Target, protein NinG: MPKRKKSVRSLIKKLDKVFSEFTRKKGAIDGTEKCVTCGVRRPWKELQCGHFISRRHASVRFDSRNVAPQCARCNVFRYGEQYLFGKYVDDTYGVGTADALFEKSRESKKWSIPELEELIEHYNKLNNLDAMKTR

Starting binder, a 115-residue nanobody (VHH): QVQLVESGGGLVQAGGSLRLSCAASGFTLGPPEEYWYRQAPGKEREWVAAISLLGGSTEYADSVKGRFTISRDNAKNTVYLQMNSLKPEDTAVYYCYVDYLRQYWGQGTQVTVSA

Here is the predicted structure of the unmutated complex.
């Protein structure tokens, strides 16, 4: 059944979906992408959107530095591999980035409906760009 | 073809100021979140500042808080880093960075702060 109401919770779930798709897809080559914590390559659709800092922290939930593709073994059975994930974050974005995400996660963030709708539209458009489409 | 071009670096005495610019082009959508990073000789690249696409929020590394200000001019598609009260420890190549459809780095601009 279609969702009828615009609530913060329903919009967050919708944004989770498009943000996850973007995160897993943007680095893919010929439909495959690498788990950032163990290096295994899988079809990007089989990877998960891993979070360095848990999604319960609203301030970093949609921060692109806080997310990366992960296989289910790392993300679920190895509880996210946070140590390796933190190294990945600093290796990719520079020393201090993981610490900055921790500090940002301590801040409260109250997402508004207009903010969420704008982000959903943004990631929907990115996911549909020709550059994001692979063969 | 996303392109990031930094400018505004140079030699300055301690206590001085510089303003760096990052001119961006080639985005299909509006400007993404943008970041400044720096790398001193013999050290790893480190994060300096960030400005979000939405909400206008800014973030800074502890080492530069209160001295550096990141800002954006959407009309010029340019992000700035105003660096005040510069210290010799701020000497580095400064890079702007965006995470858009892939990771894009500028070529860097050298900042040298003499004692």

The site was largely helical. The nanobody's CDR1 and CDR3 lay against target Leu126 and Leu129, CDR2 reached target Glu118 and His122, and the framework ran along target Thr92 to Ala100. Target Lys26, Arg65 and Lys104 supplied positive charges. Residues are numbered sequentially along each chain, not by an antibody scheme.

All structures and effects on binding described here were computed by a structure prediction model, and none was measured at the bench. Each round mutated the best design so far, called the parent.

## Round 1: Asp99Phe

Asp99 in CDR3 formed a salt bridge with target Lys26 and a hydrogen bond with target Tyr93. With phenylalanine there, predicted binding was reduced. The variant could not be placed reliably on the target, so its contacts were unknown, but losing the charged partner of Lys26 was a plausible cause.

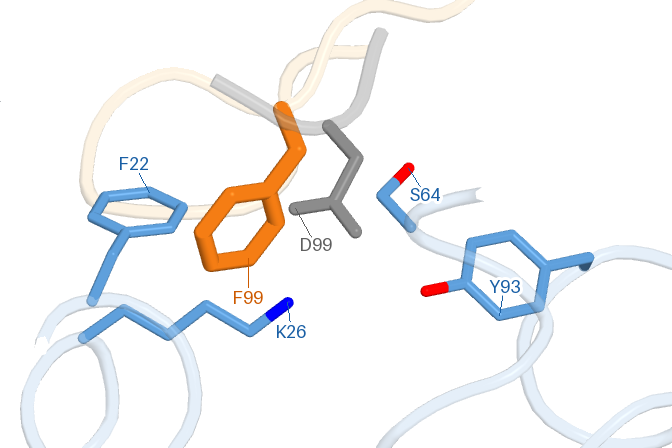
Asp99Phe, with the old side chain in gray, the new one in orange, and target Phe22, Lys26, Ser64 and Tyr93 in blue. These views use one predicted model apiece and draw its polar contacts as dashes; a bond that most other predictions lack is treated as absent in the text.

## Round 2: Pro32Val

Pro32 in CDR1 had no consistent contact with the target. The valine variant was predicted to bind more tightly and became the parent. Val32 only grazed target His122, while binder Leu54 gained packing on target Glu115. With so little direct contact, the benefit may have come from freeing the loop of proline's backbone constraint.

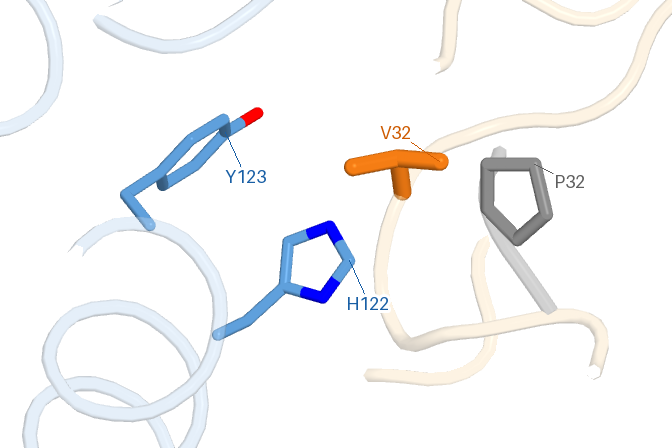
Pro32Val near target His122 and Tyr123, with the old binder laid onto the new pose.

## Round 3: Tyr97Phe and Asp99Gly

In CDR3, Tyr97 rested on target Tyr93, while Asp99 paired with target Lys26 and touched Ser64. The double mutant was predicted to bind more weakly. Phe97 kept the ring contact, but Gly99 only brushed target Phe22 and Ser64. Binder Gln103 gained contact with Tyr93, and binder Leu54 left target Glu118. The missing salt bridge was the likelier cause, though the mutations were not separated.

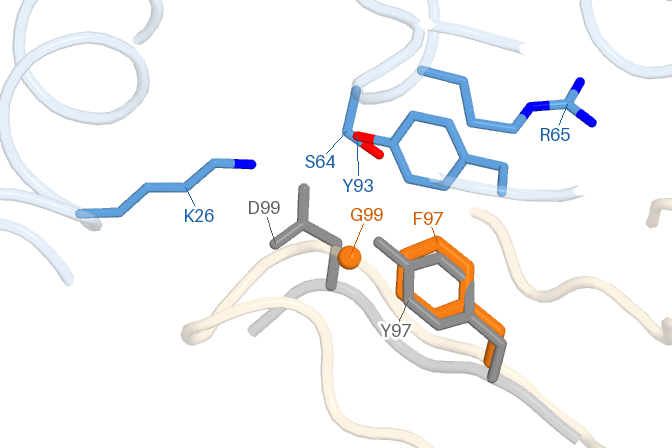
Tyr97Phe and Asp99Gly with target Lys26, Ser64, Arg65 and Tyr93.

## Round 4: Gly55Asp

Gly55 in CDR2 made no stable contact. Aspartate improved predicted binding and was carried forward. It formed a salt bridge with target Lys109, which apparently outweighed the repulsion from nearby target Glu115. CDR1 also adjusted: Leu29 settled against target Lys125 and Leu126, Val32 reached target Leu119, and Pro31 lost contact with target His122.

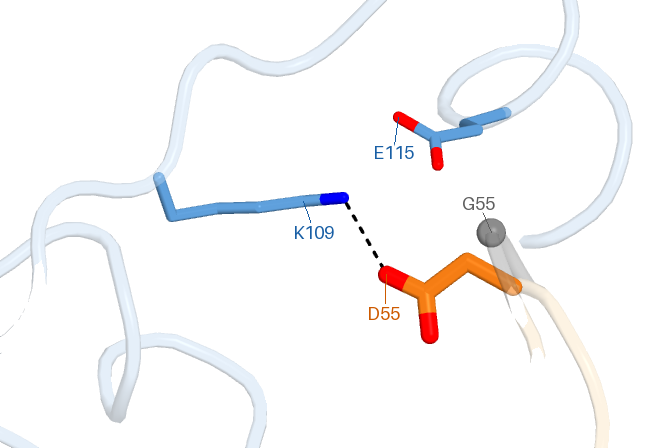
Gly55Asp with target Lys109 and Glu115.

## Round 5: Glu33Lys

Glu33 in CDR1 sat close to another negative charge, target Asp63. Reversing its charge reduced predicted binding. Lys33 did pair with Asp63, but it also approached the positive target residues Arg65 and Lys104. Despite some new contacts elsewhere, framework Tyr37 lost hydrogen bonds to target Arg65 and Thr97, and framework Arg45 lost one to the backbone of target Tyr93. The mutation probably traded one repulsion for others.

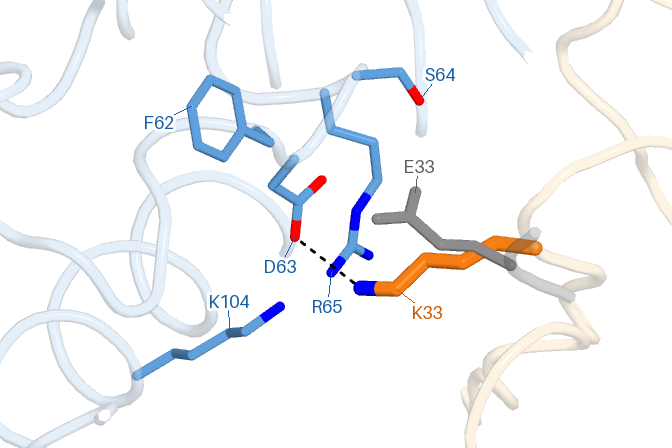
Glu33Lys among target Phe62, Asp63, Ser64, Arg65 and Lys104.

## Round 6: Tyr35Ser

Tyr35 in CDR1 lay against target Arg65. The serine variant was predicted to bind much more weakly. Ser35 scarcely reached Arg65, which now paired with binder Glu33, and packing was lost at target Val95, Glu115 and Leu119. An aromatic ring offers arginine a broad surface, and removing it may have unsettled the wider interface.

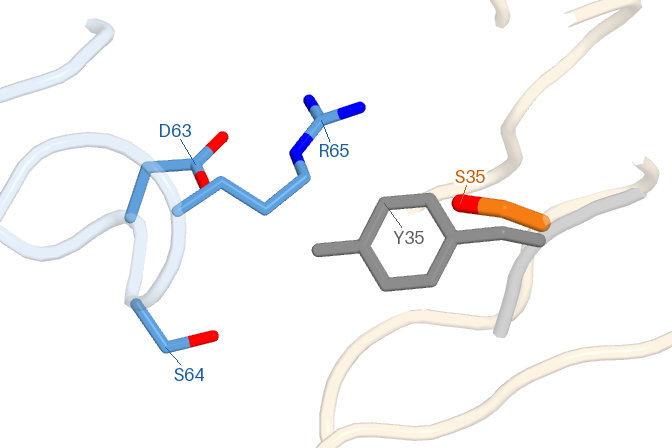
Tyr35Ser beside target Asp63, Ser64 and Arg65.

## Round 7: Tyr100Phe

Tyr100 in CDR3 packed against target Leu126. Removing its hydroxyl reduced predicted binding. Phe100 touched the same leucine, so the contacts did not explain the difference.

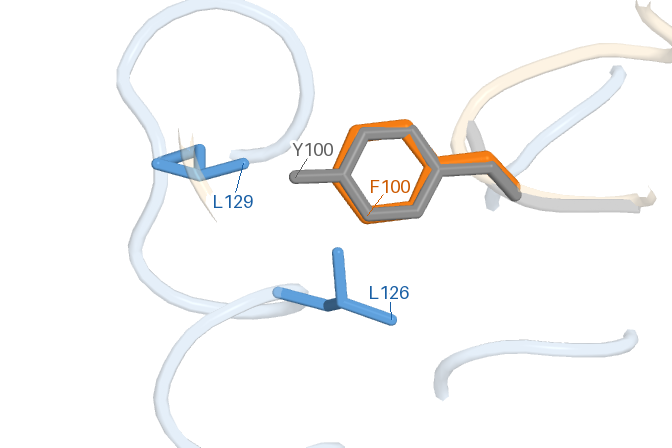
Tyr100Phe with target Leu126 and Leu129.

## Round 8: Leu29Val

Leu29 in CDR1 contacted target Lys125 and Leu126. With valine, the nanobody was predicted to bind more tightly, and this became the parent. Val29 kept both contacts and added target His122 and Leu129, while the backbone of binder Gly30 gained a hydrogen bond to His122. The shorter side chain probably let the loop sit closer to the helix.

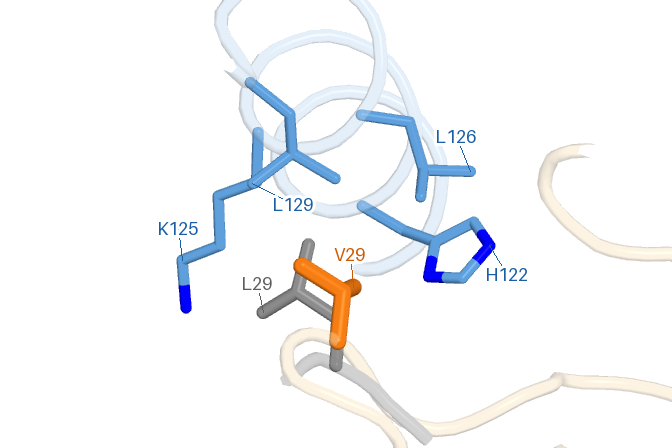
Leu29Val with target His122, Lys125, Leu126 and Leu129.

## Round 9: Leu101Tyr

Leu101 in CDR3 sat against the hydrophobic target residues Leu129 and Met132. Tyrosine sharply reduced predicted binding. No trustworthy arrangement of the complex emerged, but a larger, rigid ring with a polar tip may have fitted this patch poorly.

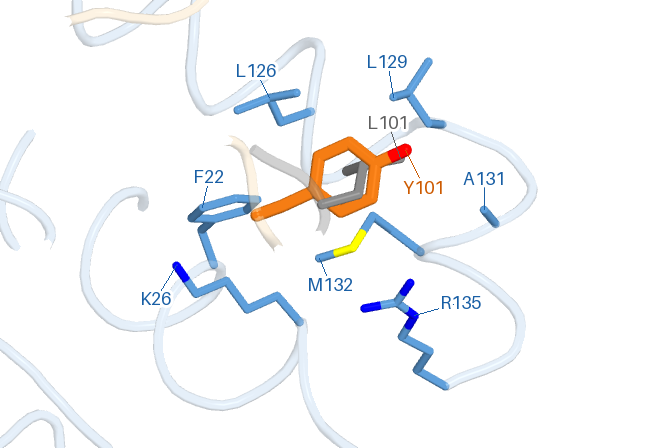
Leu101Tyr laid onto the parent's pose, near target Phe22, Leu126, Leu129, Met132 and Arg135.

## Round 10: Leu54Gly and Asp99Glu

Leu54 in CDR2 touched target Trp111, Glu115, Glu118 and Leu119, while binder Asp99 paired with target Lys26 and hydrogen-bonded to Ser64. Together the mutations greatly reduced predicted binding. Glu99 kept the salt bridge and leaned on target Tyr93, but lost the Ser64 bond. Gly54 made only glancing contacts, binder Val32 shifted from Leu119 to target Tyr123, and framework Arg45 lost its bond to target Thr92. Stripping away the leucine's packing was a likely cost, although the longer acid could have contributed.

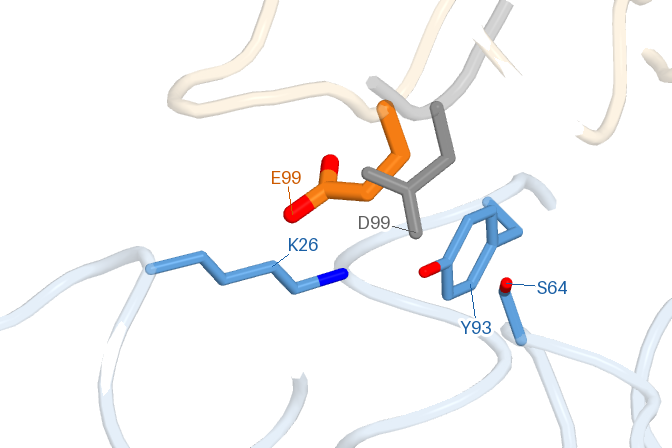
Asp99Glu with target Lys26, Ser64 and Tyr93.

## Round 11: Tyr97Phe and Gln103Met

In CDR3, Tyr97 lay on target Tyr93, and Gln103 lightly touched target Thr92 and Tyr93. Predicted binding improved, and both mutations were kept. Phe97 held its contact, and Met103 packed against both target residues. Binder Asp99 also gained packing on Tyr93, and binder Leu101 on target Phe22 and Leu126. A more hydrophobic surround probably suited Tyr93, but neither mutation was tested alone.

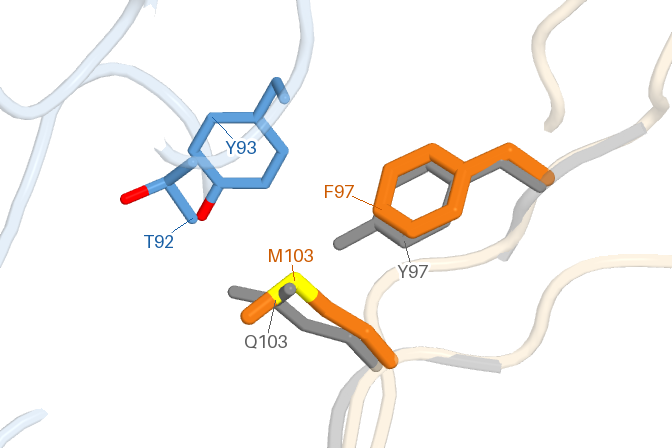
Tyr97Phe and Gln103Met with target Thr92 and Tyr93.

## Round 12: Tyr100Lys

Binder Tyr100 rested on target Leu126, and its backbone hydrogen-bonded to target Lys26. The lysine variant was predicted to bind far more weakly, and its position on the target was uncertain. Losing the ring and adding a positive charge near Lys26 may both have mattered. Taken with round 7, this suggested a preference for the whole tyrosine side chain.

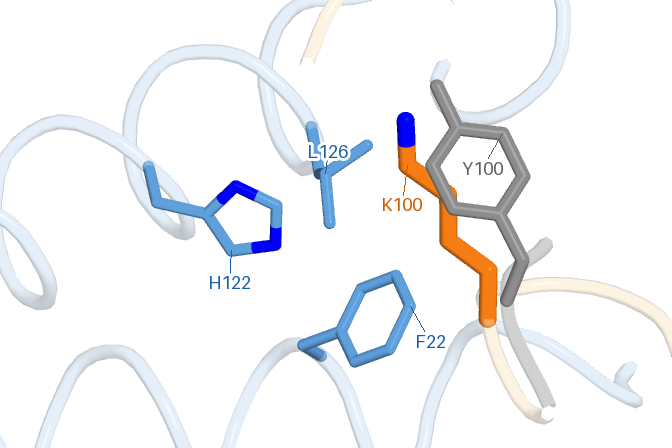
Tyr100Lys laid onto the parent's pose, with target Phe22, His122 and Leu126.

## Round 13: Asp55Lys

Asp55 in CDR2 paired with target Lys109 while lying near target Glu115. Predicted binding was greatly reduced with lysine. Lys55 touched Glu115 without forming a salt bridge, and the pairing with Lys109 was gone. As in round 4, Lys109 appeared to be the more useful charge to complement.

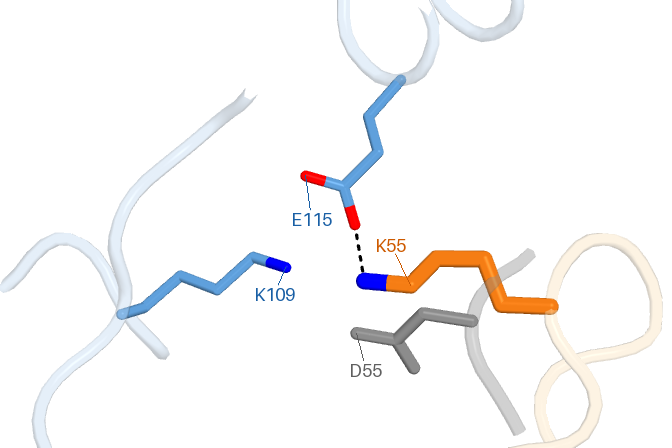
Asp55Lys with target Lys109 and Glu115.

## Round 14: Asp55Tyr and Asp99Phe

Binder Asp55 and Asp99 formed salt bridges with target Lys109 and Lys26, respectively, and Asp99 also hydrogen-bonded to target Tyr93. The doubly aromatic variant was predicted to bind more weakly. Tyr55 lay against target Trp111, Glu115 and Leu119, and Phe99 against target Ser64, Arg65 and Tyr93. Binder Glu33 and Glu59 gained polar contacts, but binder Leu101 came away from target Phe22 and Leu126. The new contacts apparently did not repay the lost salt bridges, though each mutation's share was unresolved.

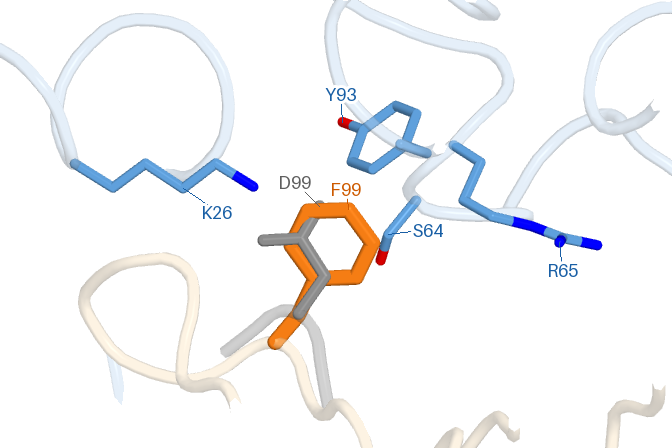
Asp99Phe with target Lys26, Ser64, Arg65 and Tyr93.

## Round 15: Val32Pro and Glu33Trp

In CDR1, Val32 contacted target Leu119 and His122, and Glu33 remained near target Asp63. The pair of mutations reduced predicted binding. Trp33 rested on target Lys104, which also gained a salt bridge with binder Glu59, but Pro32 only skimmed the helix. Binder Leu54 lost target Glu115, and binder Leu101 lost target Phe22. Round 2 pointed to the restored proline as a cost, leaving the tryptophan's own effect unclear.

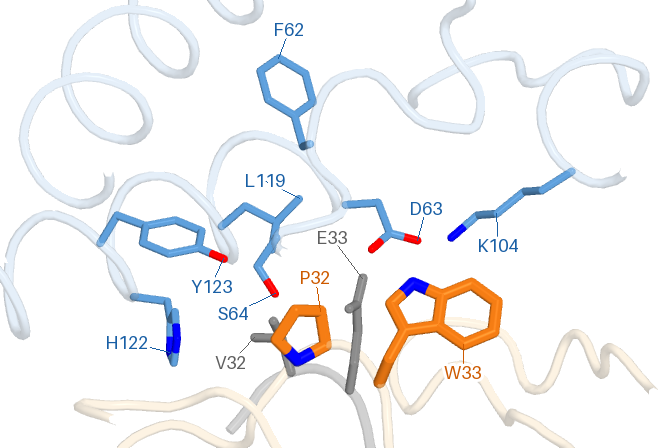
Val32Pro and Glu33Trp with target Asp63, Lys104, Leu119, His122 and Tyr123.

## Round 16: Tyr35Glu

Binder Tyr35 still lay against target Arg65. With glutamate in its place, the nanobody was predicted to bind much more weakly, and no reliable complex was obtained. An acid could in principle pair with arginine, but this result and the serine in round 6 both suggested that the ring's packing mattered more.

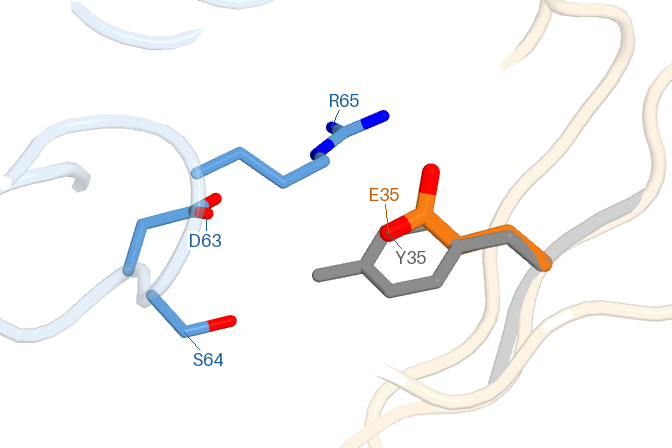
Tyr35Glu laid onto the parent's pose, beside target Asp63, Ser64 and Arg65.

## Round 17: Glu33Asp

Binder Glu33 sat near the like charge of target Asp63. Shortening it to aspartate left predicted binding essentially unchanged, and the parent was retained. Asp33 stayed close to Asp63, so the local balance of charges was probably much the same.

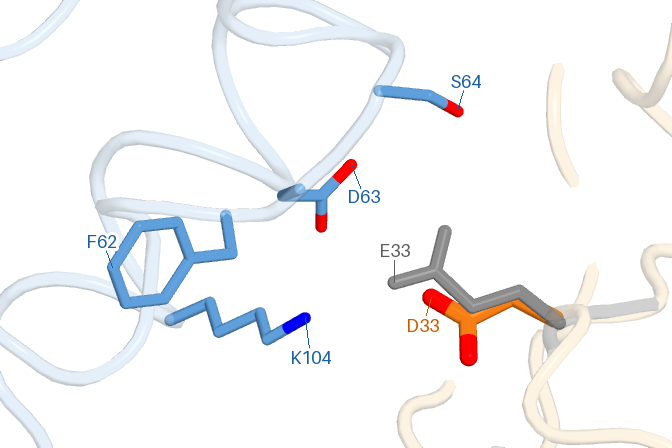
Glu33Asp with target Phe62, Asp63, Ser64 and Lys104.

## Round 18: Leu54Val

Leu54 in CDR2 contacted target Trp111, Glu115, Glu118 and Leu119. The valine variant was predicted to bind about as tightly as the parent and was not adopted. Val54 kept only Glu115 and Leu119, and binder Arg102 came near the similarly charged target Arg135. A smaller hydrophobic side chain seemed sufficient here.

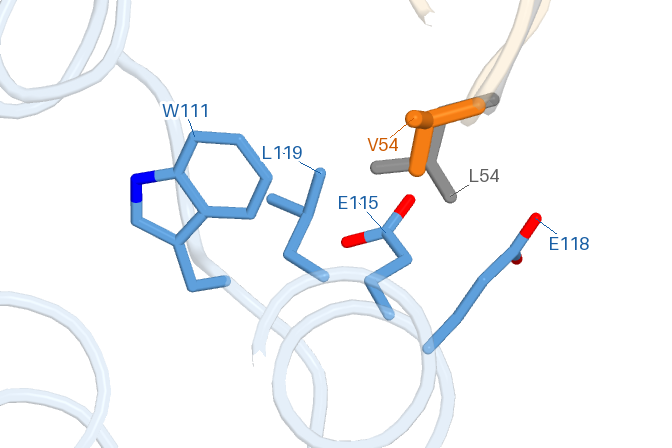
Leu54Val with target Trp111, Glu115, Glu118 and Leu119.

## The final design

The best design came from round 11: QVQLVESGGGLVQAGGSLRLSCAASGFTVGPVEEYWYRQAPGKEREWVAAISLLDGSTEYADSVKGRFTISRDNAKNTVYLQMNSLKPEDTAVYYCFVDYLRMYWGQGTQVTVSA

It carried Leu29Val, Pro32Val, Gly55Asp, Tyr97Phe and Gln103Met. It was predicted to bind far more tightly than the starting nanobody, and its interface was modelled with confidence.

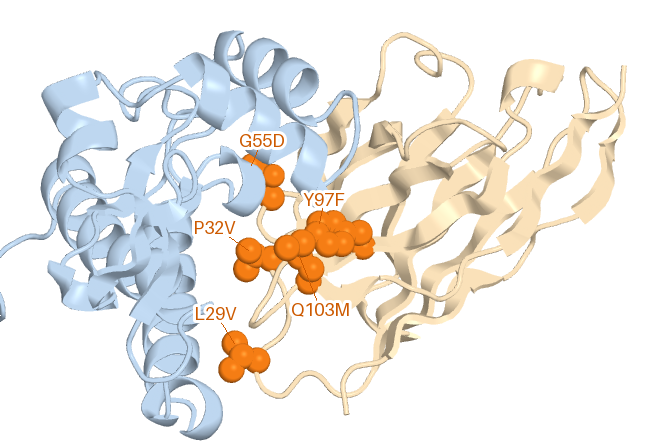
The final complex, with the target in pale blue, the binder in pale orange, and side chains that differ from the start as orange spheres.

## What NinG wants from a binder

The predictions favored compact hydrophobic side chains along target Leu119 to Leu129, with valine at binder positions 29 and 32 and either leucine or valine at 54. They also favored binder Tyr35 against target Arg65, binder Tyr100 on target Leu126, and binder Leu101 in the patch formed by target Phe22, Leu126, Leu129 and Met132. Around target Tyr93, binder Phe97 and Met103 were favored as a pair. Framework Tyr37, Arg45 and Trp47 supplied hydrogen bonds nearby, though none was mutated.

For charge, the predictions favored aspartate at binder positions 55 and 99, facing target Lys109 and Lys26, and accepted either acid at 33. In the binder they disfavored lysine at 33, 55 or 100, proline at 32, serine or glutamate at 35, phenylalanine at 99 or 100, and tyrosine at 101. Glycine at 54 or 99 and glutamate at 99 also looked unfavorable, but were seen only in double mutants. A new contact did not by itself improve predicted binding, and the favored mutations added theirs while preserving the lysine salt bridges and the main hydrophobic packing.